# Reading a nanobody interface, one mutation at a time

The target is a DUF1858 domain-containing protein from Vagococcus.

Target sequence: MIKISKEATVFDLIETYPKIKDILIELGLNGVENPLMLRTAGKKMTVFKGAKMKKIPWDDVVNKFQENGIIFEEEAE

Starting nanobody, numbered sequentially along the chain: QVQLQESGGGLVQAGGSLRLSCTTSGFTGSFYSLSWFRQAPGEEREFVGRILIRKGDTRYADSVKGRFTISRDNAKNTFYLQMNSLKTEDTAVYYCAAWDAAKYQLYWGQGTQVTVSS

Predicted starting complex, target first:
Amino acid sequence: MIKISKEATVFDLIETYPKIKDILIELGLNGVENPLMLRTAGKKMTVFKGAKMKKIPWDDVVNKFQENGIIFEEEAE
Amino acid sequence: QVQLQESGGGLVQAGGSLRLSCTTSGFTGSFYSLSWFRQAPGEEREFVGRILIRKGDTRYADSVKGRFTISRDNAKNTFYLQMNSLKTEDTAVYYCAAWDAAKYQLYWGQGTQVTVSS
Repeated sequence: MIKISKEATVFDLIETYPKIKDILIELGLNGVENPLMLRTAGKKMTVFKGAKMKKIPWDDVVNKFQENGIIFEEEAE
Repeated sequence: QVQLQESGGGLVQAGGSLRLSCTTSGFTGSFYSLSWFRQAPGEEREFVGRILIRKGDTRYADSVKGRFTISRDNAKNTFYLQMNSLKTEDTAVYYCAAWDAAKYQLYWGQGTQVTVSS
């Protein structure tokens, strides 16, 4: 299982784990297909912020990542 | 306290079937999804399938599609993994995991061993 931070930028995540790009595209976060946007806006964007902006439920994001063997680190209750 | 307990693992011949159970306790009804994962010796834990609690929609890894089915018994707070047409490569420890949307927390069971002999 790959563990990632909710605070990590989209750029850093895709650089470290290239398959995340495909996951994000499948979720509807298509901006990552544009290399210029990824290298600019993507260095300031997190998956959480992107999902919020596109009105993609966070639970759907978490579940899709889990299907790909990736979990978000979470704070204790 | 949320707890997940797998059961039903064992030794089965290739081509056979086995049903695993995942009994949940201590949850508040806020589970978004219940998932099954498996881990073979020396391998990373891999996704097998999941069910969305409210919608009932299922999704499976390509390696098990058509052979494995997830279902649930609402009255018993129990989820099942029906495994048909088992192959030796299905040998692994199987884990259930539940995503709790209210607590933003993923809960894991302890695992149950499935061994498929040729």

Every structure and outcome here is a computational prediction, and none comes from a binding experiment.

## 1. Ser33Lys

In the starting design, our first reference, Ser33 of the binder's CDR1 hydrogen-bonds to target Asn63. The lysine mutant scores far below the reference and has no reliable predicted pose. A long, charged side chain probably fits poorly where the small serine meets the target's helix.

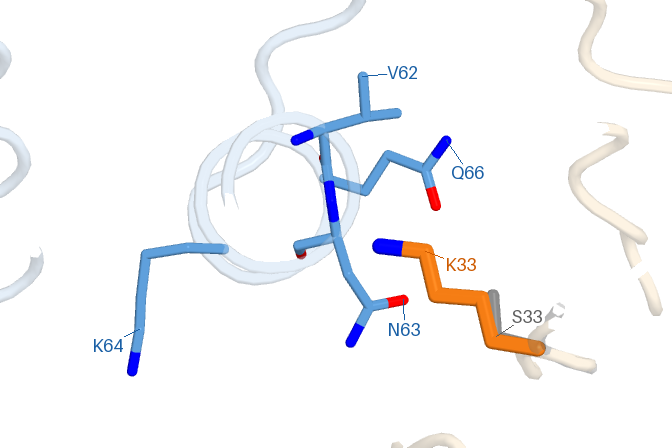
Ser33Lys overlaid on the reference pose, with the old side chain gray, the new one orange, and target Val62, Asn63, Lys64 and Gln66 blue. Here and below, any dashes link polar atoms that lie close in one sampled model; the discussion ignores those that don't recur across predictions.

## 2. Lys103Thr

Threonine replaces CDR3 Lys103, which has no consistent contact with the target. The mutation is computed to be strongly unfavorable, and the binder's placement becomes uncertain. Direct contacts do not explain this. The lysine may support the loop's shape or attract acidic target residues from a distance.

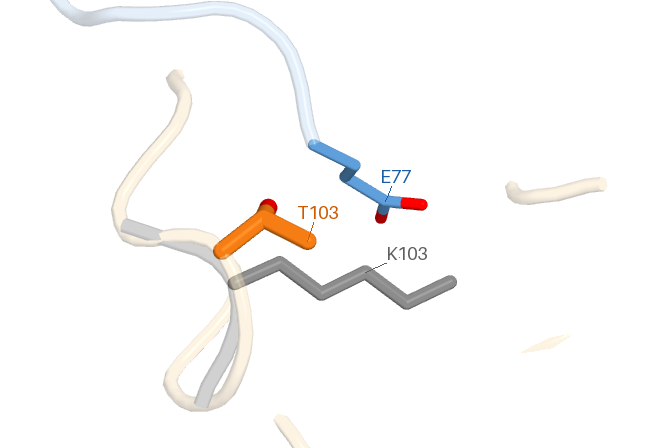
Lys103Thr overlaid on the reference pose, with target Glu77.

## 3. Tyr32Ile

Tyr32 in CDR1 rests against target Asp59 and Asn63 and hydrogen-bonds to Asp60. With isoleucine here, the design scores far below the reference, and no dependable complex emerges. Isoleucine has neither a flat ring nor a hydroxyl, so it is likely a poor partner for this polar, acidic patch.

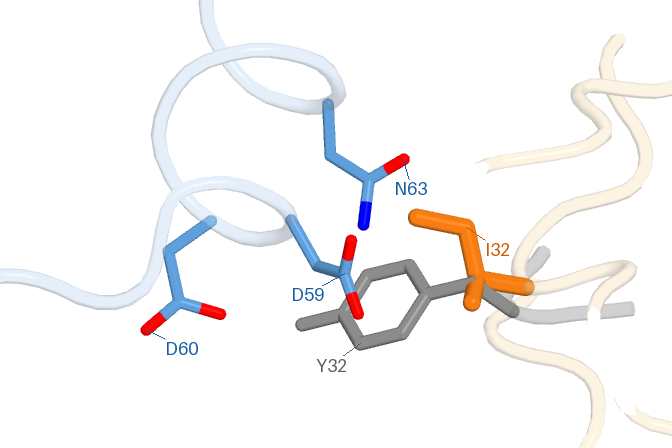
Tyr32Ile with target Asp59, Asp60 and Asn63.

## 4. Tyr32Trp

Tryptophan now takes the place of the same tyrosine, against target Asp59, Asp60 and Asn63. The change is computed to be highly unfavorable and leaves the pose unresolved. Aromatic character alone seems insufficient: the indole is bulkier and cannot put a hydrogen-bond donor where tyrosine holds its hydroxyl.

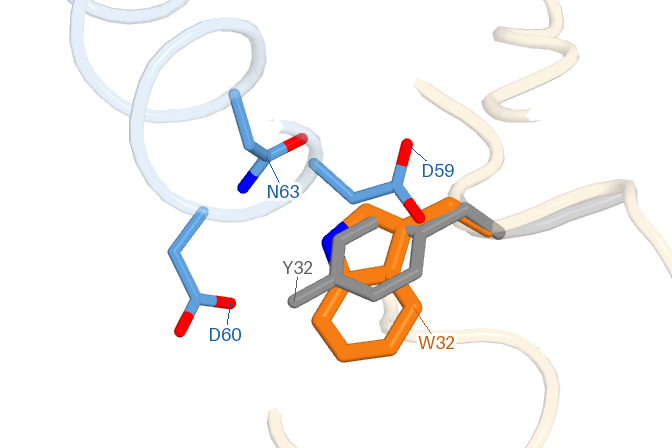
Tyr32Trp overlaid on the reference pose, with target Asp59, Asp60 and Asn63.

## 5. Lys103Tyr

Binder Lys103, without a regular partner on the target, becomes tyrosine. This mutant scores below the reference, though less severely than the threonine mutant. It cannot be placed with confidence. A large side chain may replace some of lysine's bulk while leaving its charge missing.

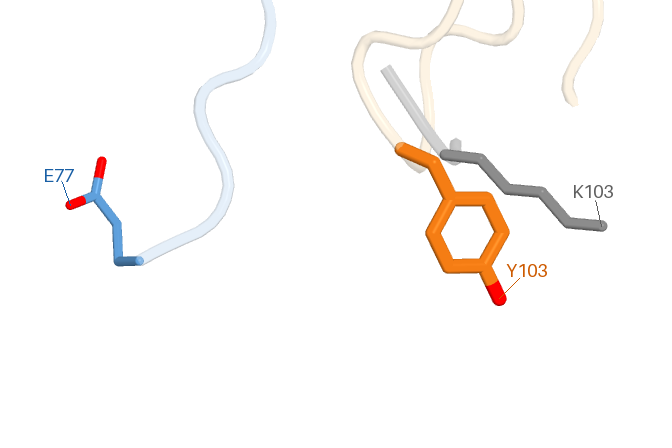
Lys103Tyr with target Glu77.

## 6. Arg50Ser

Arg50 in CDR2 lies against target Glu67 and forms a salt bridge with it. Shortening it to serine is computed to be unfavorable, and the prediction settles on no clear arrangement. Serine presumably lacks both the reach and the positive charge to engage the glutamate.

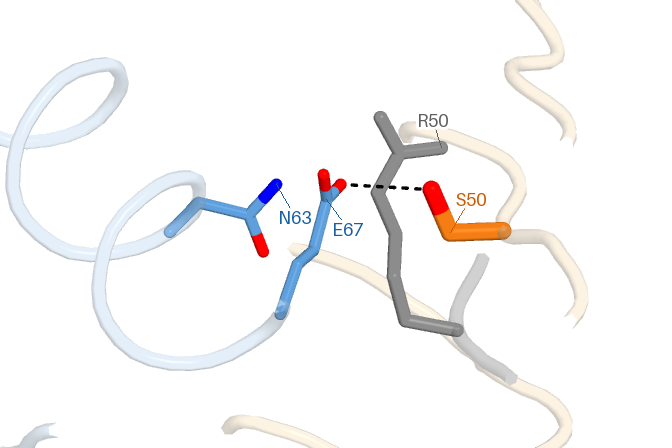
Arg50Ser with target Asn63 and Glu67.

## 7. Lys103Gly

Glycine removes the side chain of binder Lys103, which makes no lasting target contact. The result scores far below the reference, with no trustworthy pose. Added flexibility may loosen CDR3, but threonine, tyrosine and glycine all remove a positive charge, making electrostatics a plausible common cause.

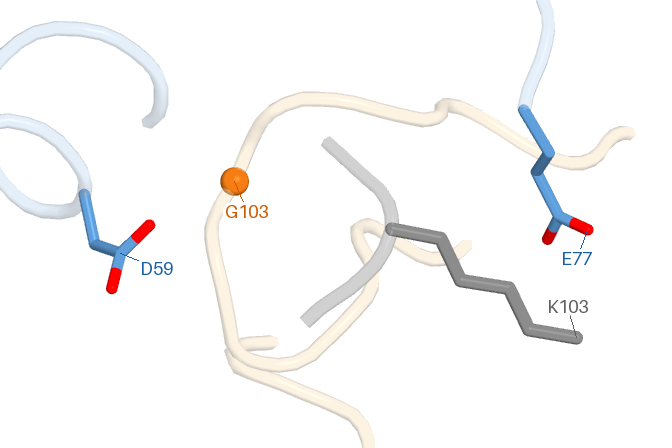
Lys103Gly overlaid on the reference pose, with target Asp59 and Glu77.

## 8. Gln105Lys

Gln105 in CDR3 only grazes target Glu74. Lysine at this position is computed to be favorable, and the mutant becomes the reference. Lys105 has no persistent partner in this model, so contacts do not account for the gain. General attraction to the target's glutamate-rich C-terminal tail is one possibility.

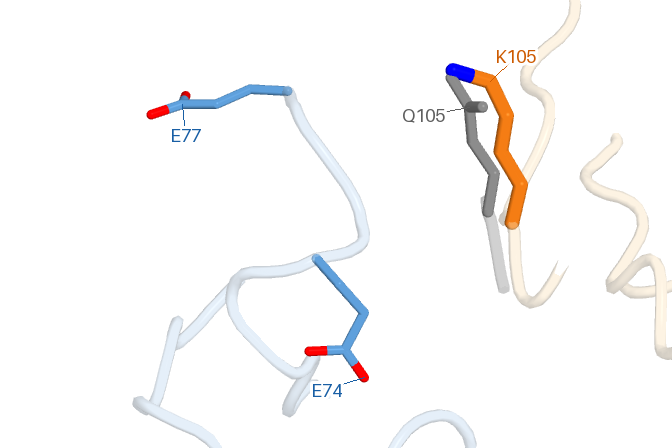
Gln105Lys with target Glu74 and Glu77.

## 9. Tyr32Trp

With Lys105 in place, tryptophan again replaces binder Tyr32, which still touches target Asp59 and Asn63 and hydrogen-bonds to Asp60. The mutant scores far below the new reference, and its placement is again doubtful. The extra charge in CDR3 apparently cannot compensate for disturbing this part of CDR1.

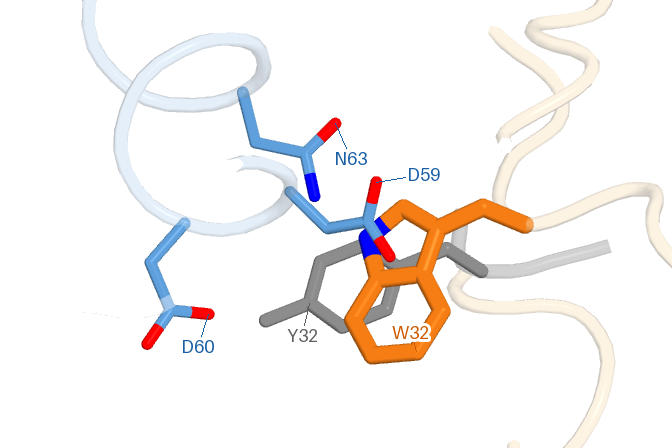
Tyr32Trp with target Asp59, Asp60 and Asn63.

## 10. Ser33Pro

Binder Ser33, a hydrogen-bond partner of target Asn63, changes to proline. The computed effect is strongly unfavorable, and no well-defined complex is predicted. Proline has no side-chain donor or backbone NH, and its ring restricts the backbone, which could displace the neighboring Tyr32.

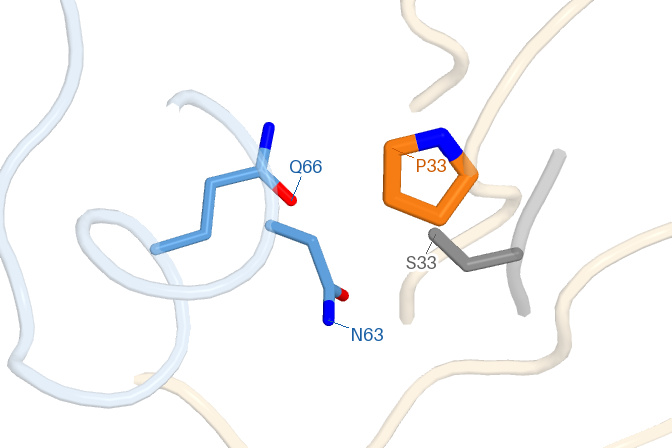
Ser33Pro with target Asn63 and Gln66.

## 11. Ser33Asn

Asparagine replaces the same serine, exchanging the hydroxyl that bonds to target Asn63 for an amide. This mutant scores far above the reference and is carried forward in its place.

Asn33 hydrogen-bonds to both Asn63 and Gln66 of the target. Elsewhere, binder Arg45 gains packing and a backbone-to-backbone hydrogen bond with target Met1, while target Gln66 gains contact with binder Phe47 and loses it with Leu106. A modestly larger, neutral side chain probably spans the gap to the helix better, and the wider adjustment may contribute too.

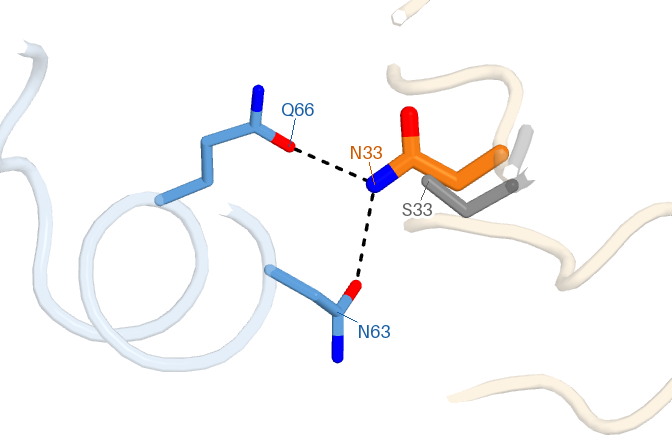
Ser33Asn with target Asn63 and Gln66.

## 12. Tyr32Lys

Lysine is placed at binder position 32, where tyrosine contacts target Asp59, Asp60 and Asn63. The mutation is computed to be very unfavorable, leaving the binding geometry uncertain. Positive charge might seem suited to the aspartates, but the series suggests that this site depends on tyrosine's particular combination of ring and hydroxyl.

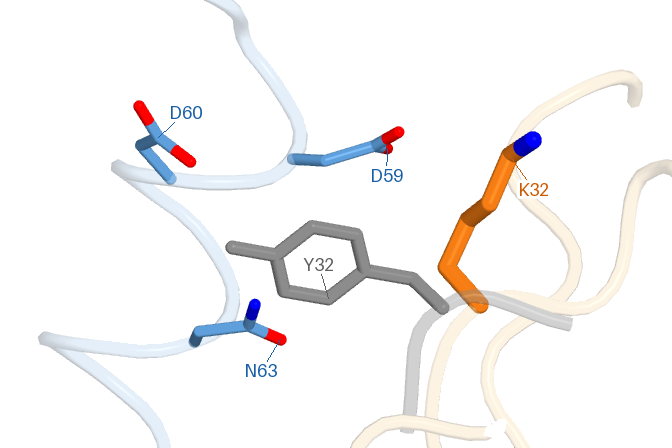
Tyr32Lys with target Asp59, Asp60 and Asn63.

## 13. Ser35Asp

Ser35 in CDR1 makes only glancing contact with target Gln66. The aspartate mutant scores far below the reference and yields no convincing pose. A carboxylate is costly to shield from water, and here it may also be repelled by target Glu67.

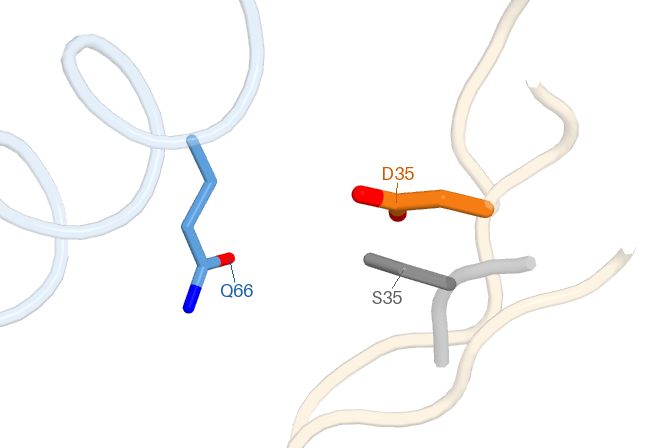
Ser35Asp with target Gln66.

## 14. Trp99Arg

Trp99 in CDR3 sits against target Trp58, Asp59, Val62 and Glu75, and hydrogen-bonds to Asp59. Substituting arginine is computed to be strongly unfavorable. The binder is no longer reliably positioned. Although arginine can donate hydrogen bonds, it probably cannot replace the indole's broad hydrophobic face.

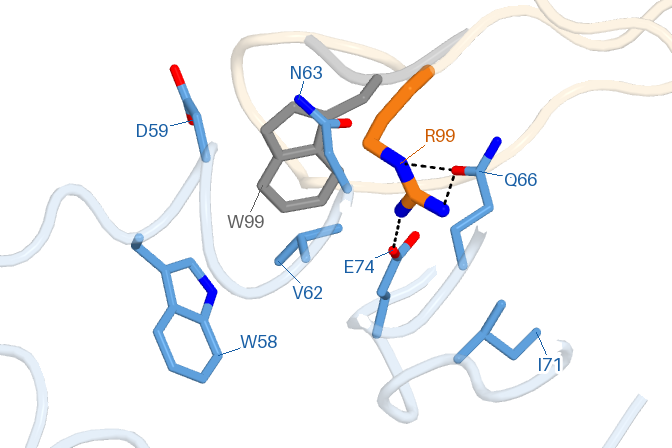
Trp99Arg with surrounding target residues, including Trp58, Asp59, Val62 and Asn63.

## 15. Tyr104Arg

Tyr104 in CDR3 leans on target Phe48 and Trp58. With arginine here, the mutant scores above the reference and replaces it.

The aromatic packing disappears, Arg104 lies near the similarly charged target Lys6, and binder Phe47 loses contact with target Gln66. These changes do not explain the improvement. Longer-range attraction to the target's acidic tail may outweigh the local costs.

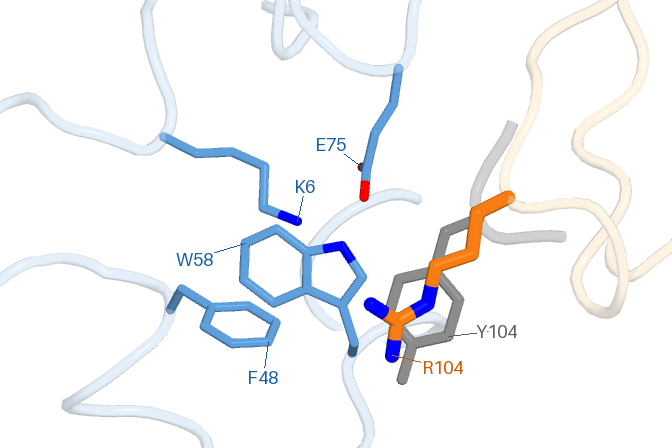
Tyr104Arg with target Lys6, Phe48, Trp58 and Glu75.

## 16. Asn33Leu

Leucine replaces binder Asn33, which hydrogen-bonds to target Asn63 and Gln66. The mutant scores about level with the reference, so asparagine stays.

Leu33 packs against Asn63. Target Gln66 gains a hydrogen bond from binder Ser35 and contact with Phe47, and binder Trp99 shifts its packing from target Asp59 to Trp58. Binder Tyr32 and Arg50 lose their packing against Asn63 and Glu67, respectively. Since leucine and asparagine have similar shapes, fit may matter more at position 33 than hydrogen bonding.

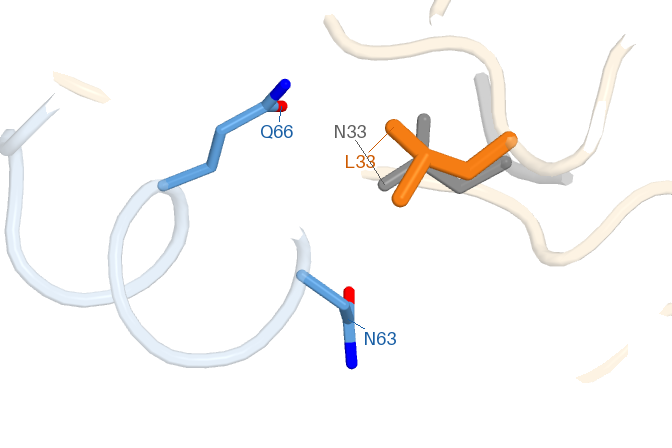
Asn33Leu with target Asn63 and Gln66.

## What the predictions favor

The best design carries Ser33Asn/Tyr104Arg/Gln105Lys. It scores far above the start, and its interface is predicted with confidence.

Final sequence: QVQLQESGGGLVQAGGSLRLSCTTSGFTGSFYNLSWFRQAPGEEREFVGRILIRKGDTRYADSVKGRFTISRDNAKNTFYLQMNSLKTEDTAVYYCAAWDAAKRKLYWGQGTQVTVSS

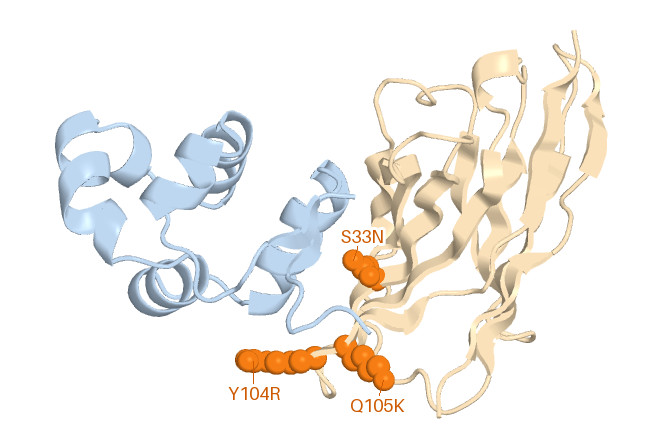
The final complex, with the target pale blue, the binder pale orange and the side chains that differ from the start as orange spheres.

Against the target's helix, the predictions favor tyrosine at binder position 32 for Asp59, Asp60 and Asn63, and tryptophan at 99 for Asp59 and Val62. Position 33 does best with a medium-sized neutral residue, asparagine or leucine, facing target Asn63. Binder Arg50 pairs with target Glu67, as does Arg59, which is not varied here. The framework's Phe37, Glu44, Arg45 and Trp108 surround target Met1, although no mutant tests their importance.

In CDR3, the predictions favor positive side chains at positions 103 to 105, possibly because they complement the target's acidic tail. In the final model, binder Lys105 forms a salt bridge with target Glu77, and the backbone of binder Leu106 hydrogen-bonds to that of target Glu75.

The same predictions argue against replacing the binder's Tyr32, Arg50 or Trp99, putting lysine or proline at 33, introducing aspartate at 35, or neutralizing Lys103, even though it has no steady partner on the target.